Engineer: What surface of the target does the binder cover?

Analyst: A mostly helical face of a putative cytoplasmic protein from Hyphomicrobiales, where small hydrophobic residues and a loop lie among arginines and glutamates. All structures and binding outcomes here are predictions, with no measured affinities behind them.

Engineer: The target sequence is MNAISVPDTLVYIMVSVSAVDSDMREAEMLRIGNIVKTLPVFENYDPDRLVEAAKACRDILQADEGMETVLQIAGQLPAHLHSTAYALATEIAAADRNVSAEEVRLLQLLRQHLKLDRLTSVALETAARARHQIA

The starting 88-residue minibinder, our first reference, is MTIKEVIKFFGKSPLEEEEKKAESEEDIEELVERRRKFLKENFGMSEEIVEKVLEFFKDVIEDFGGMFGISDRAALIVALEELFEEEN

A model of the two together, with the target as the first chain:
Amino acid sequence: MNAISVPDTLVYIMVSVSAVDSDMREAEMLRIGNIVKTLPVFENYDPDRLVEAAKACRDILQADEGMETVLQIAGQLPAHLHSTAYALATEIAAADRNVSAEEVRLLQLLRQHLKLDRLTSVALETAARARHQIA
Amino acid sequence: MTIKEVIKFFGKSPLEEEEKKAESEEDIEELVERRRKFLKENFGMSEEIVEKVLEFFKDVIEDFGGMFGISDRAALIVALEELFEEEN
């Protein structure tokens, strides 16, 4: 797959955040699956494709410099989707309410590759935090 | 000690006893002061370097505290890595 589709790229980003500090758990895959089922950027995305995209991403991540490869792929997204990509990444990172140093470093590198300014990135981080608030 | 050596030592040090999470601005300043003391006492960092690390640390806590749930230990690791990268 020489050209990585927009939906596959977004899956790669979410898988990378889920897997950066440990092996990916079933709950994390279900969370990505729920996002894929509900957002317009994934309209017409085949749910069976999700498993294949996740496997492809993990294969990339296991190679030397694999995270850098995923970050380069993310930077090739159309510019109007850069905020969407970061929003999804922060959603995944916020979900367990225990973000690791590795997840934060990945988010910072992703922000740089997506060329997001600080105002935008902080706003998206704030929204993810607000969505995961408890009562 | 170089910043990279501090990062490695931090992962192996028995001196790090407790992780705390910031939930308010008052908590953030307490964490900052605790980590200022930690850096000076355990690594002998100059005041200039300590203040640079703490600026990154505070920003990380502000961005990823609360329901993101970053610990002060994790935020300090991120801050040290940011400073190391800025200087290279």

The binder's I70 rests on the target's V99, and its E82 hydrogen-bonds to the target's Q108. Might I70V/E82R be expected to bind more poorly?

Analyst: Yes, poorer binding is expected, and no reliable pose emerges. Arginine at 82 would bring positive charge near the target's R105, a plausible cause, though the mutations are not separated. The reference stays.

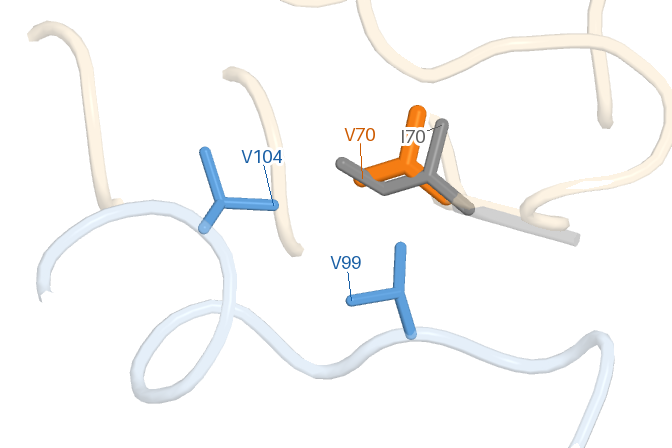
I70V near target V99 and V104, with the old side chain gray, the new one orange and target residues blue. Each close-up shows one of several predicted models, with close polar atoms joined by dashes; the text counts only contacts that most of the models share.

Engineer: The binder's loop residue F68 nestles among target T90, A93, A94, V99, E125, A128 and R129. Tell me whether F68L/E82R gains or loses affinity.

Analyst: It is predicted to lose a great deal, with no dependable placement. E82R is again a suspect, but shrinking F68 could contribute.

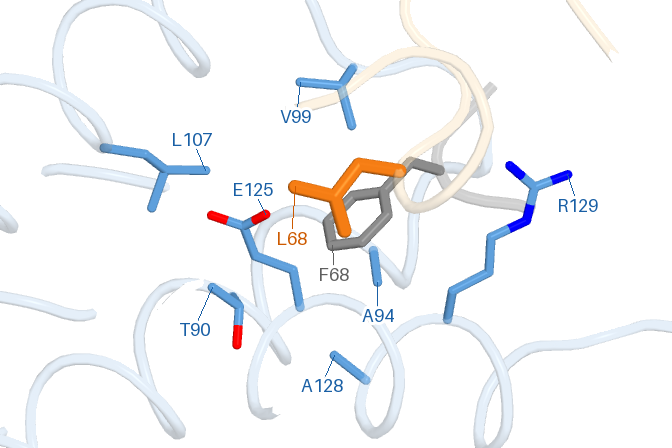
F68L with target T90, A94, V99, L107, E125, A128 and R129.

Engineer: F10, in the binder's first helix, has no lasting target contact. Is F10L/I70V a gain-of-affinity pair?

Analyst: Yes, predicted affinity improves, and this becomes the reference. V70 still meets V99, L10 stays off the interface, and binder D63 gains a salt bridge to target R111. The mutated residues' contacts don't explain the gain, but valine's acceptability here points to E82R in the first mutant.

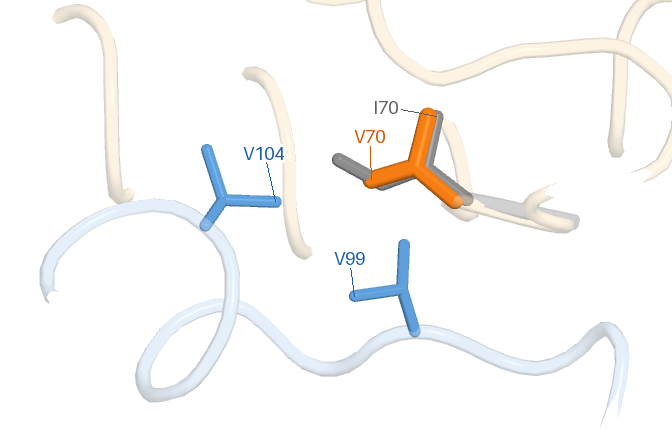
I70V beside target V99 and V104.

Engineer: Binder F64 lies against target V104, L107 and E125, and M67 against R97, H132, Q133 and I134. Evaluate F64I/M67T: better, worse or equivalent?

Analyst: A worse binder in the prediction. I64 keeps V104 and L107 but trades E125 for Q108 and R111, while T67 meets E125 and R129. F68 loses its backbone hydrogen bonds to target N98 and V99, suggesting that the smaller side chains unsettle the loop.

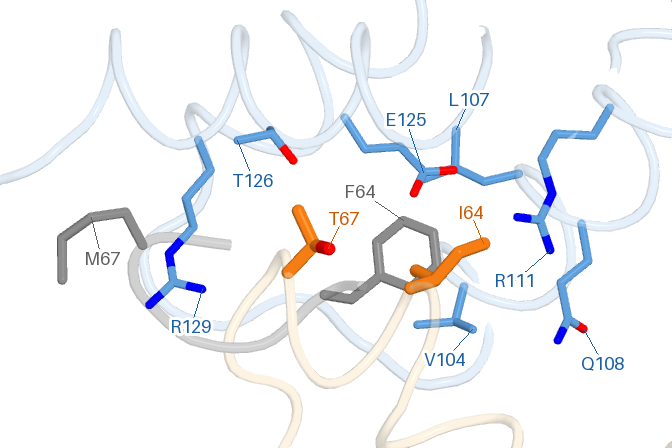
F64I/M67T with target V104, L107, Q108, R111, E125, T126 and R129.

Engineer: Binder G69 only grazes target R97, N98 and V99. Might F64I/G69E be expected to bind more poorly?

Analyst: Yes, far poorer binding is expected, without a trustworthy pose. Glycine may permit a loop shape that glutamate resists, although the ring at 64 is also gone.

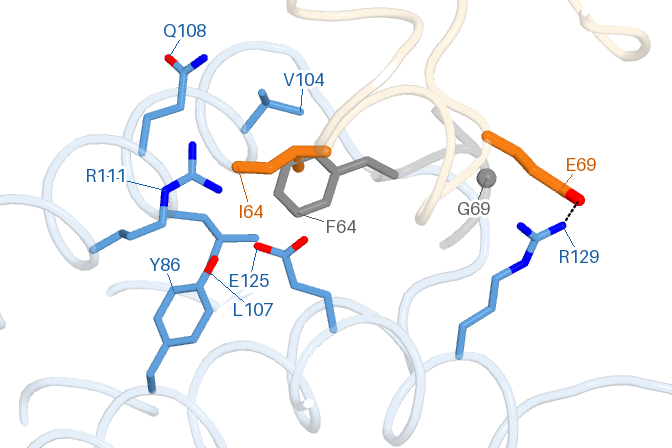
F64I/G69E with target Y86, V104, L107, Q108, R111, E125 and R129.

Engineer: Binder E62 brushes target R129, I77 touches A101, and E81 forms a salt bridge with R105. Tell me whether E62Q/F64E/I77L/E81P gains or loses affinity.

Analyst: It loses heavily in the prediction and finds no convincing pose. Glutamate at 64 would put charge against a hydrophobic patch, and proline could disrupt the binder's fourth helix. Neither is isolated.

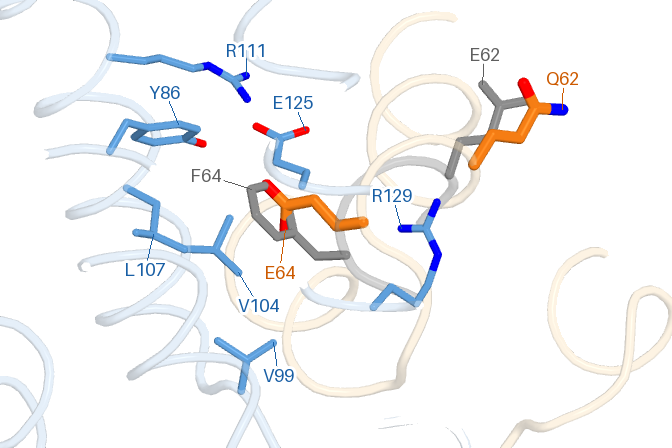
F64E and E62Q laid onto the earlier design's pose, with target Y86, V99, V104, L107, R111, E125 and R129.

Engineer: Binder G11 makes no steady contact, M67 reaches the target's tail, F68 sits by A94 and V99, and E81 pairs with R105. Is G11K/M67Y/F68L/E81I a gain-of-affinity combination?

Analyst: Yes, modelled affinity improves, so all four carry forward. K11 forms a salt bridge with target E102, Y67 leans on V122, L68 keeps V99 and E125, and I81 lies along R105. Binder F64 adds Q108, and V70 adds V104. The new charge pair and rearranged packing may outweigh the lost contacts, but no mutation earns sole credit.

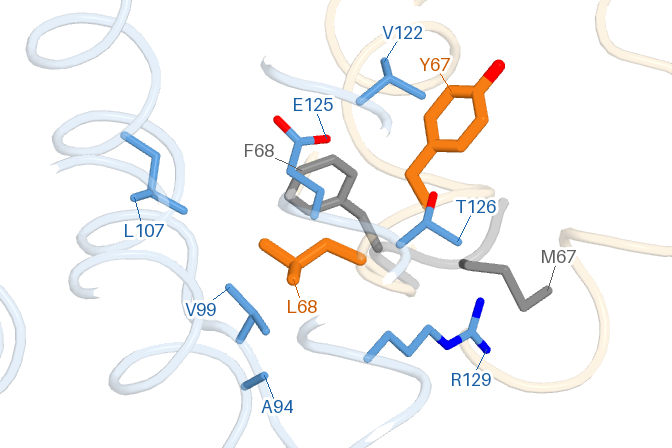
F68L and M67Y, the old binder laid onto the new pose, with target A94, V99, L107, V122, E125, T126 and R129.

Engineer: Binder E62 now skims target R118, and V78 covers A101 and V104. Evaluate E62W/V78Q.

Analyst: It is predicted to be a worse binder, despite added contacts. W62 lies against R118, and Q78 reaches R105 and hydrogen-bonds to Q108. Perhaps that fails to repay placing a polar amide over A101 and V104, or removing an acid near R118.

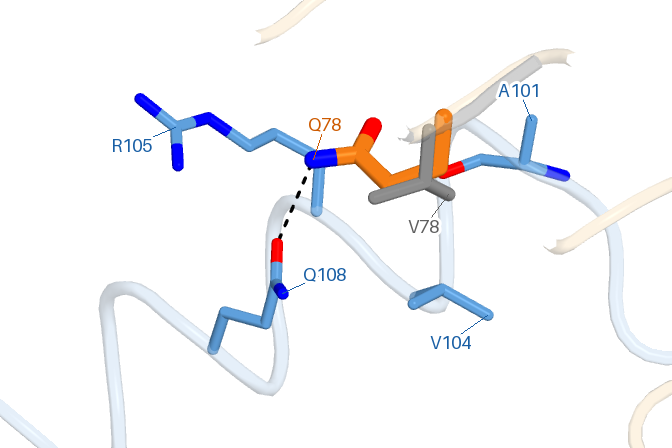
V78Q with target A101, V104, R105 and Q108.

Engineer: Binder Y67 touches target V122, and E85 forms a salt bridge with R105. Might Y67H/E85W be expected to bind more poorly?

Analyst: Yes, much poorer binding is expected, and the pose becomes uncertain. Tryptophan cannot replace the charge pairing with R105, a likely cost, though histidine's share is unknown.

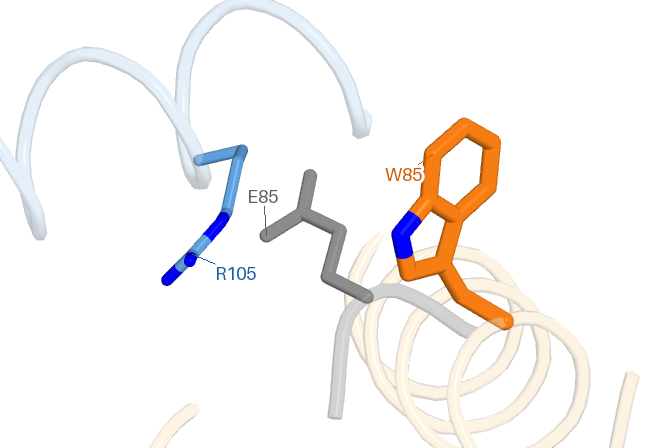
E85W laid onto the earlier design's pose, beside target R105.

Engineer: Binder K11 pairs with target E102, D63 pairs with R111 and R118, L68 touches V99 and E125, and E82 meets R105 and Q108. Tell me whether K11N/D63N/L68A/E82R gains or loses affinity.

Analyst: A large loss is predicted, with no credible pose. Neutralizing 11 and 63, reversing the charge at 82 and trimming 68 could each hurt.

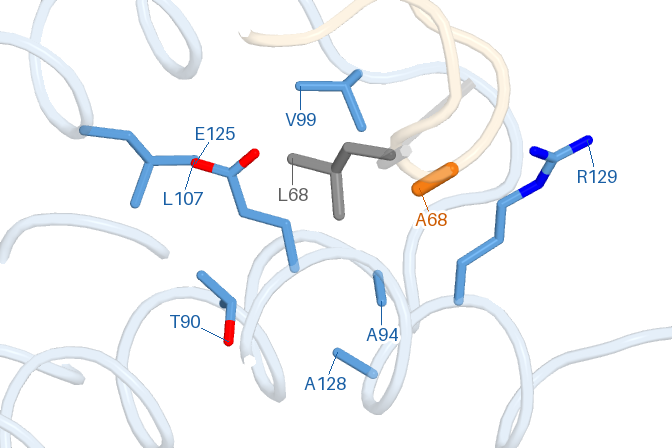
L68A with target T90, A94, V99, L107, E125, A128 and R129.

Engineer: Binder K11 and D63 hold those salt bridges, F64 contacts target V104, L107, Q108 and E125, and G69 grazes R129. Is K11E/D63E/F64W/G69H a gain-of-affinity combination?

Analyst: No, it sharply reduces predicted affinity and leaves the placement unresolved. E11 could repel target E102, and tryptophan may overfill the site at 64, but the causes are entangled.

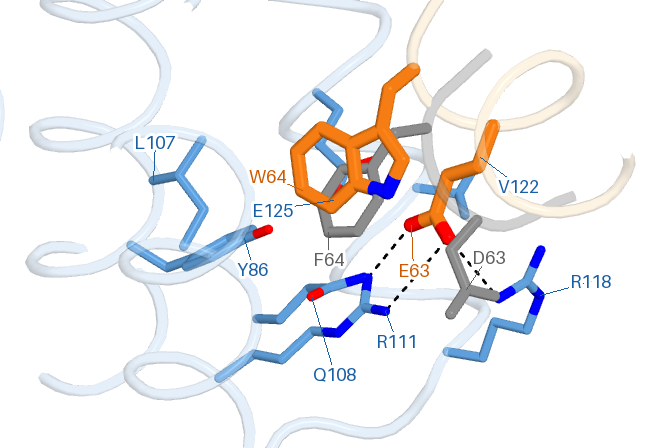
F64W and D63E with target Y86, L107, Q108, R111, R118, V122 and E125.

Engineer: Binder K21 has no stable contact in the reference, and Y67 rests on target V122. Evaluate K21Y/Y67A.

Analyst: A better binder by prediction, and the new reference. Y21 just brushes target N98, A67 lightly touches V122, E125, T126 and R129, and binder E62 gains a salt bridge to R118. A smaller residue at 67 may let the loop settle, though Y21 could contribute. Evidently the ring at 67 is dispensable.

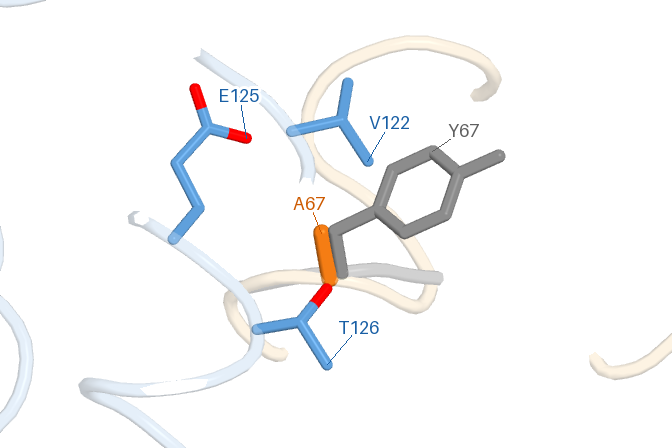
Y67A with target V122, E125 and T126.

Engineer: Around that lightly engaged A67, binder F64 covers target V104 and L107, L68 meets V99 and E125, and V70 meets V99 and V104. Might F64Y/A67L/L68E/V70A be expected to bind more poorly?

Analyst: Yes, far poorer binding is expected. Y64 loses L107, L67 touches E125, and A70 hardly reaches V99. E68 forms salt bridges with target R97 and R129 and a hydrogen bond to Q133, but these apparently cannot replace the hydrophobic packing.

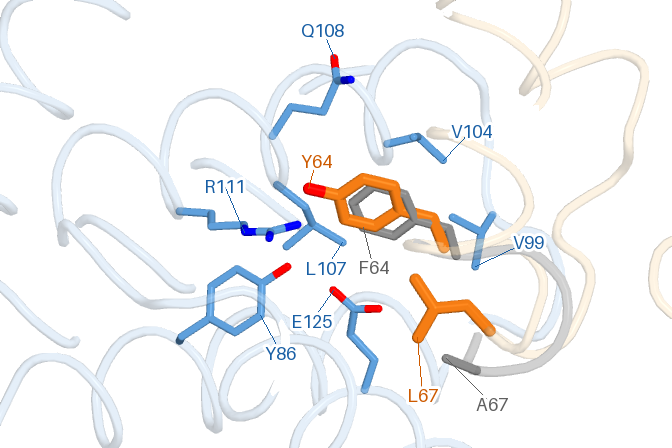
F64Y and A67L with target Y86, V99, V104, L107, Q108, R111 and E125.

Engineer: Binder V60 is only just in reach of target V104 and Q108, while D63 bridges R111 and R118. Tell me whether V60N/D63W gains or loses affinity.

Analyst: It is predicted to lose a lot. N60 hydrogen-bonds to Q108, and W63 lies against R111, R118 and S121. The salt bridges at 63 vanish, as do those from binder E62 to R118 and E82 to R105. These arginines seem to favor charge over bulk.

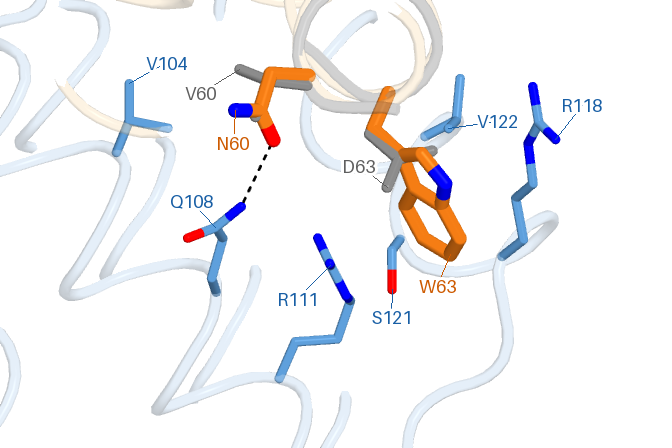
V60N/D63W with target V104, Q108, R111, R118, S121 and V122.

Engineer: Binder K11 pairs with target E102, and L68 sits against V99 and E125. Is K11D/L68I a gain-of-affinity pair?

Analyst: No, computed affinity falls steeply. I68 keeps its neighbors and adds T90 and A94, but D11 puts like charge beside E102. Binder I81 also loses R105, and E82 its salt bridge there. Repulsion is the likelier culprit, though isoleucine's branching may matter.

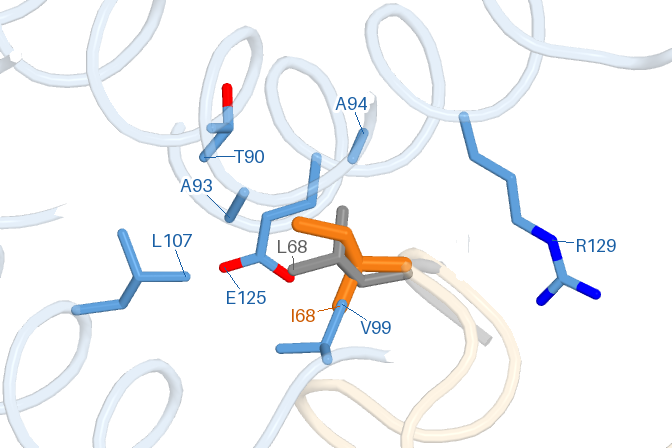
L68I with target T90, A93, A94, V99, L107, E125 and R129.

Engineer: Binder E23 has no regular target contact, and G66 makes a backbone hydrogen bond to target R129. Evaluate E23K/G66E.

Analyst: They are predicted to be about equivalent, so the reference stays. K23 remains uninvolved, and E66 keeps the hydrogen bond, presumably because a backbone contact needs no particular side chain.

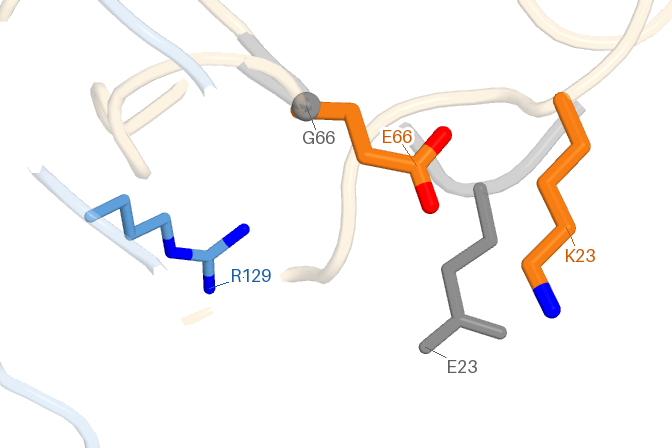
E23K/G66E, with target R129.

Engineer: Binder I77 rests on target A101. Might G66E/I77V be expected to bind more poorly?

Analyst: No, binding should be similar in the model, and neither mutation is kept. E66 still bonds to R129, and the shorter valine seems sufficient to cover A101. Binder E62 loses its salt bridge to R118 without evident cost.

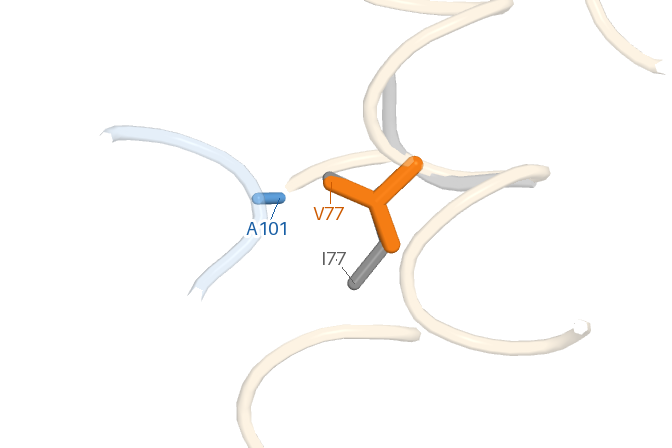
I77V beside target A101.

Engineer: In the reference, E62 has that salt bridge, and V60 skims target V104 and Q108. Tell me whether V60L/E62S gains or loses affinity.

Analyst: It loses predicted affinity. L60 makes no firmer contact, S62 has only a backbone hydrogen bond with R118, and binder E82 loses its salt bridge to R105. Weaker charge pairing may be responsible, but the bridge at 62 looked dispensable a moment ago, so leucine may share the blame.

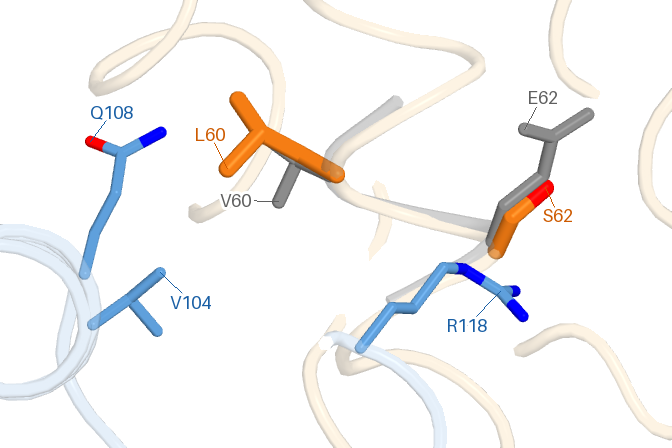
V60L/E62S with target V104, Q108 and R118.

Engineer: Which design comes out best overall?

Analyst: The reference carrying F10L/G11K/K21Y/M67A/F68L/I70V/E81I relative to the start. It is predicted to bind far better than the start, with a confidently modelled interface. Its sequence is MTIKEVIKFLKKSPLEEEEKYAESEEDIEELVERRRKFLKENFGMSEEIVEKVLEFFKDVIEDFGGALGVSDRAALIVALIELFEEEN

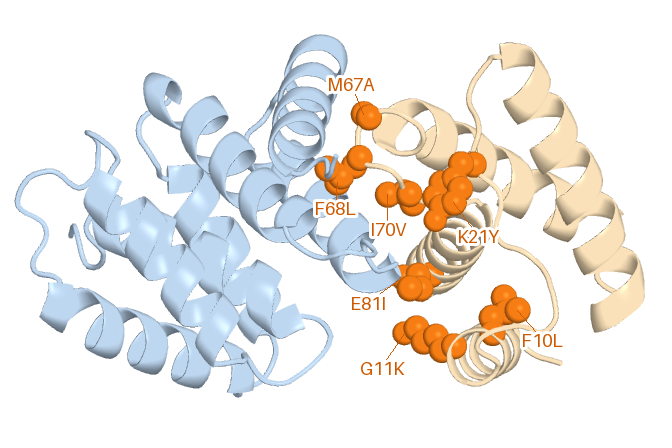
The whole final complex, target pale blue and binder pale orange, with side chains that differ from the start as orange spheres.

Engineer: What does this target want from a binder?

Analyst: The predictions favor a hydrophobic center. Binder F64 covers target V104 and L107, L68 and V70 cover V99, isoleucine or valine at 77 meets A101, V78 meets A101 and V104, and I81 lies along R105. Around it they favor complementary charges: binder K11 facing target E102, D63 facing R111 and R118, E82 and E85 facing R105, and less certainly E62 facing R118. Alanine suffices at 67, and 66 accepts glycine or glutamate.

They disfavor acids at 11, arginine at 82, tryptophan in place of the interface acids, and polar residues at 68 or 78. Every mutant replacing F64 or G69 also fares worse. These mutations all come in combinations, so individual preferences remain inferences, and extra contacts alone do not ensure better predicted binding.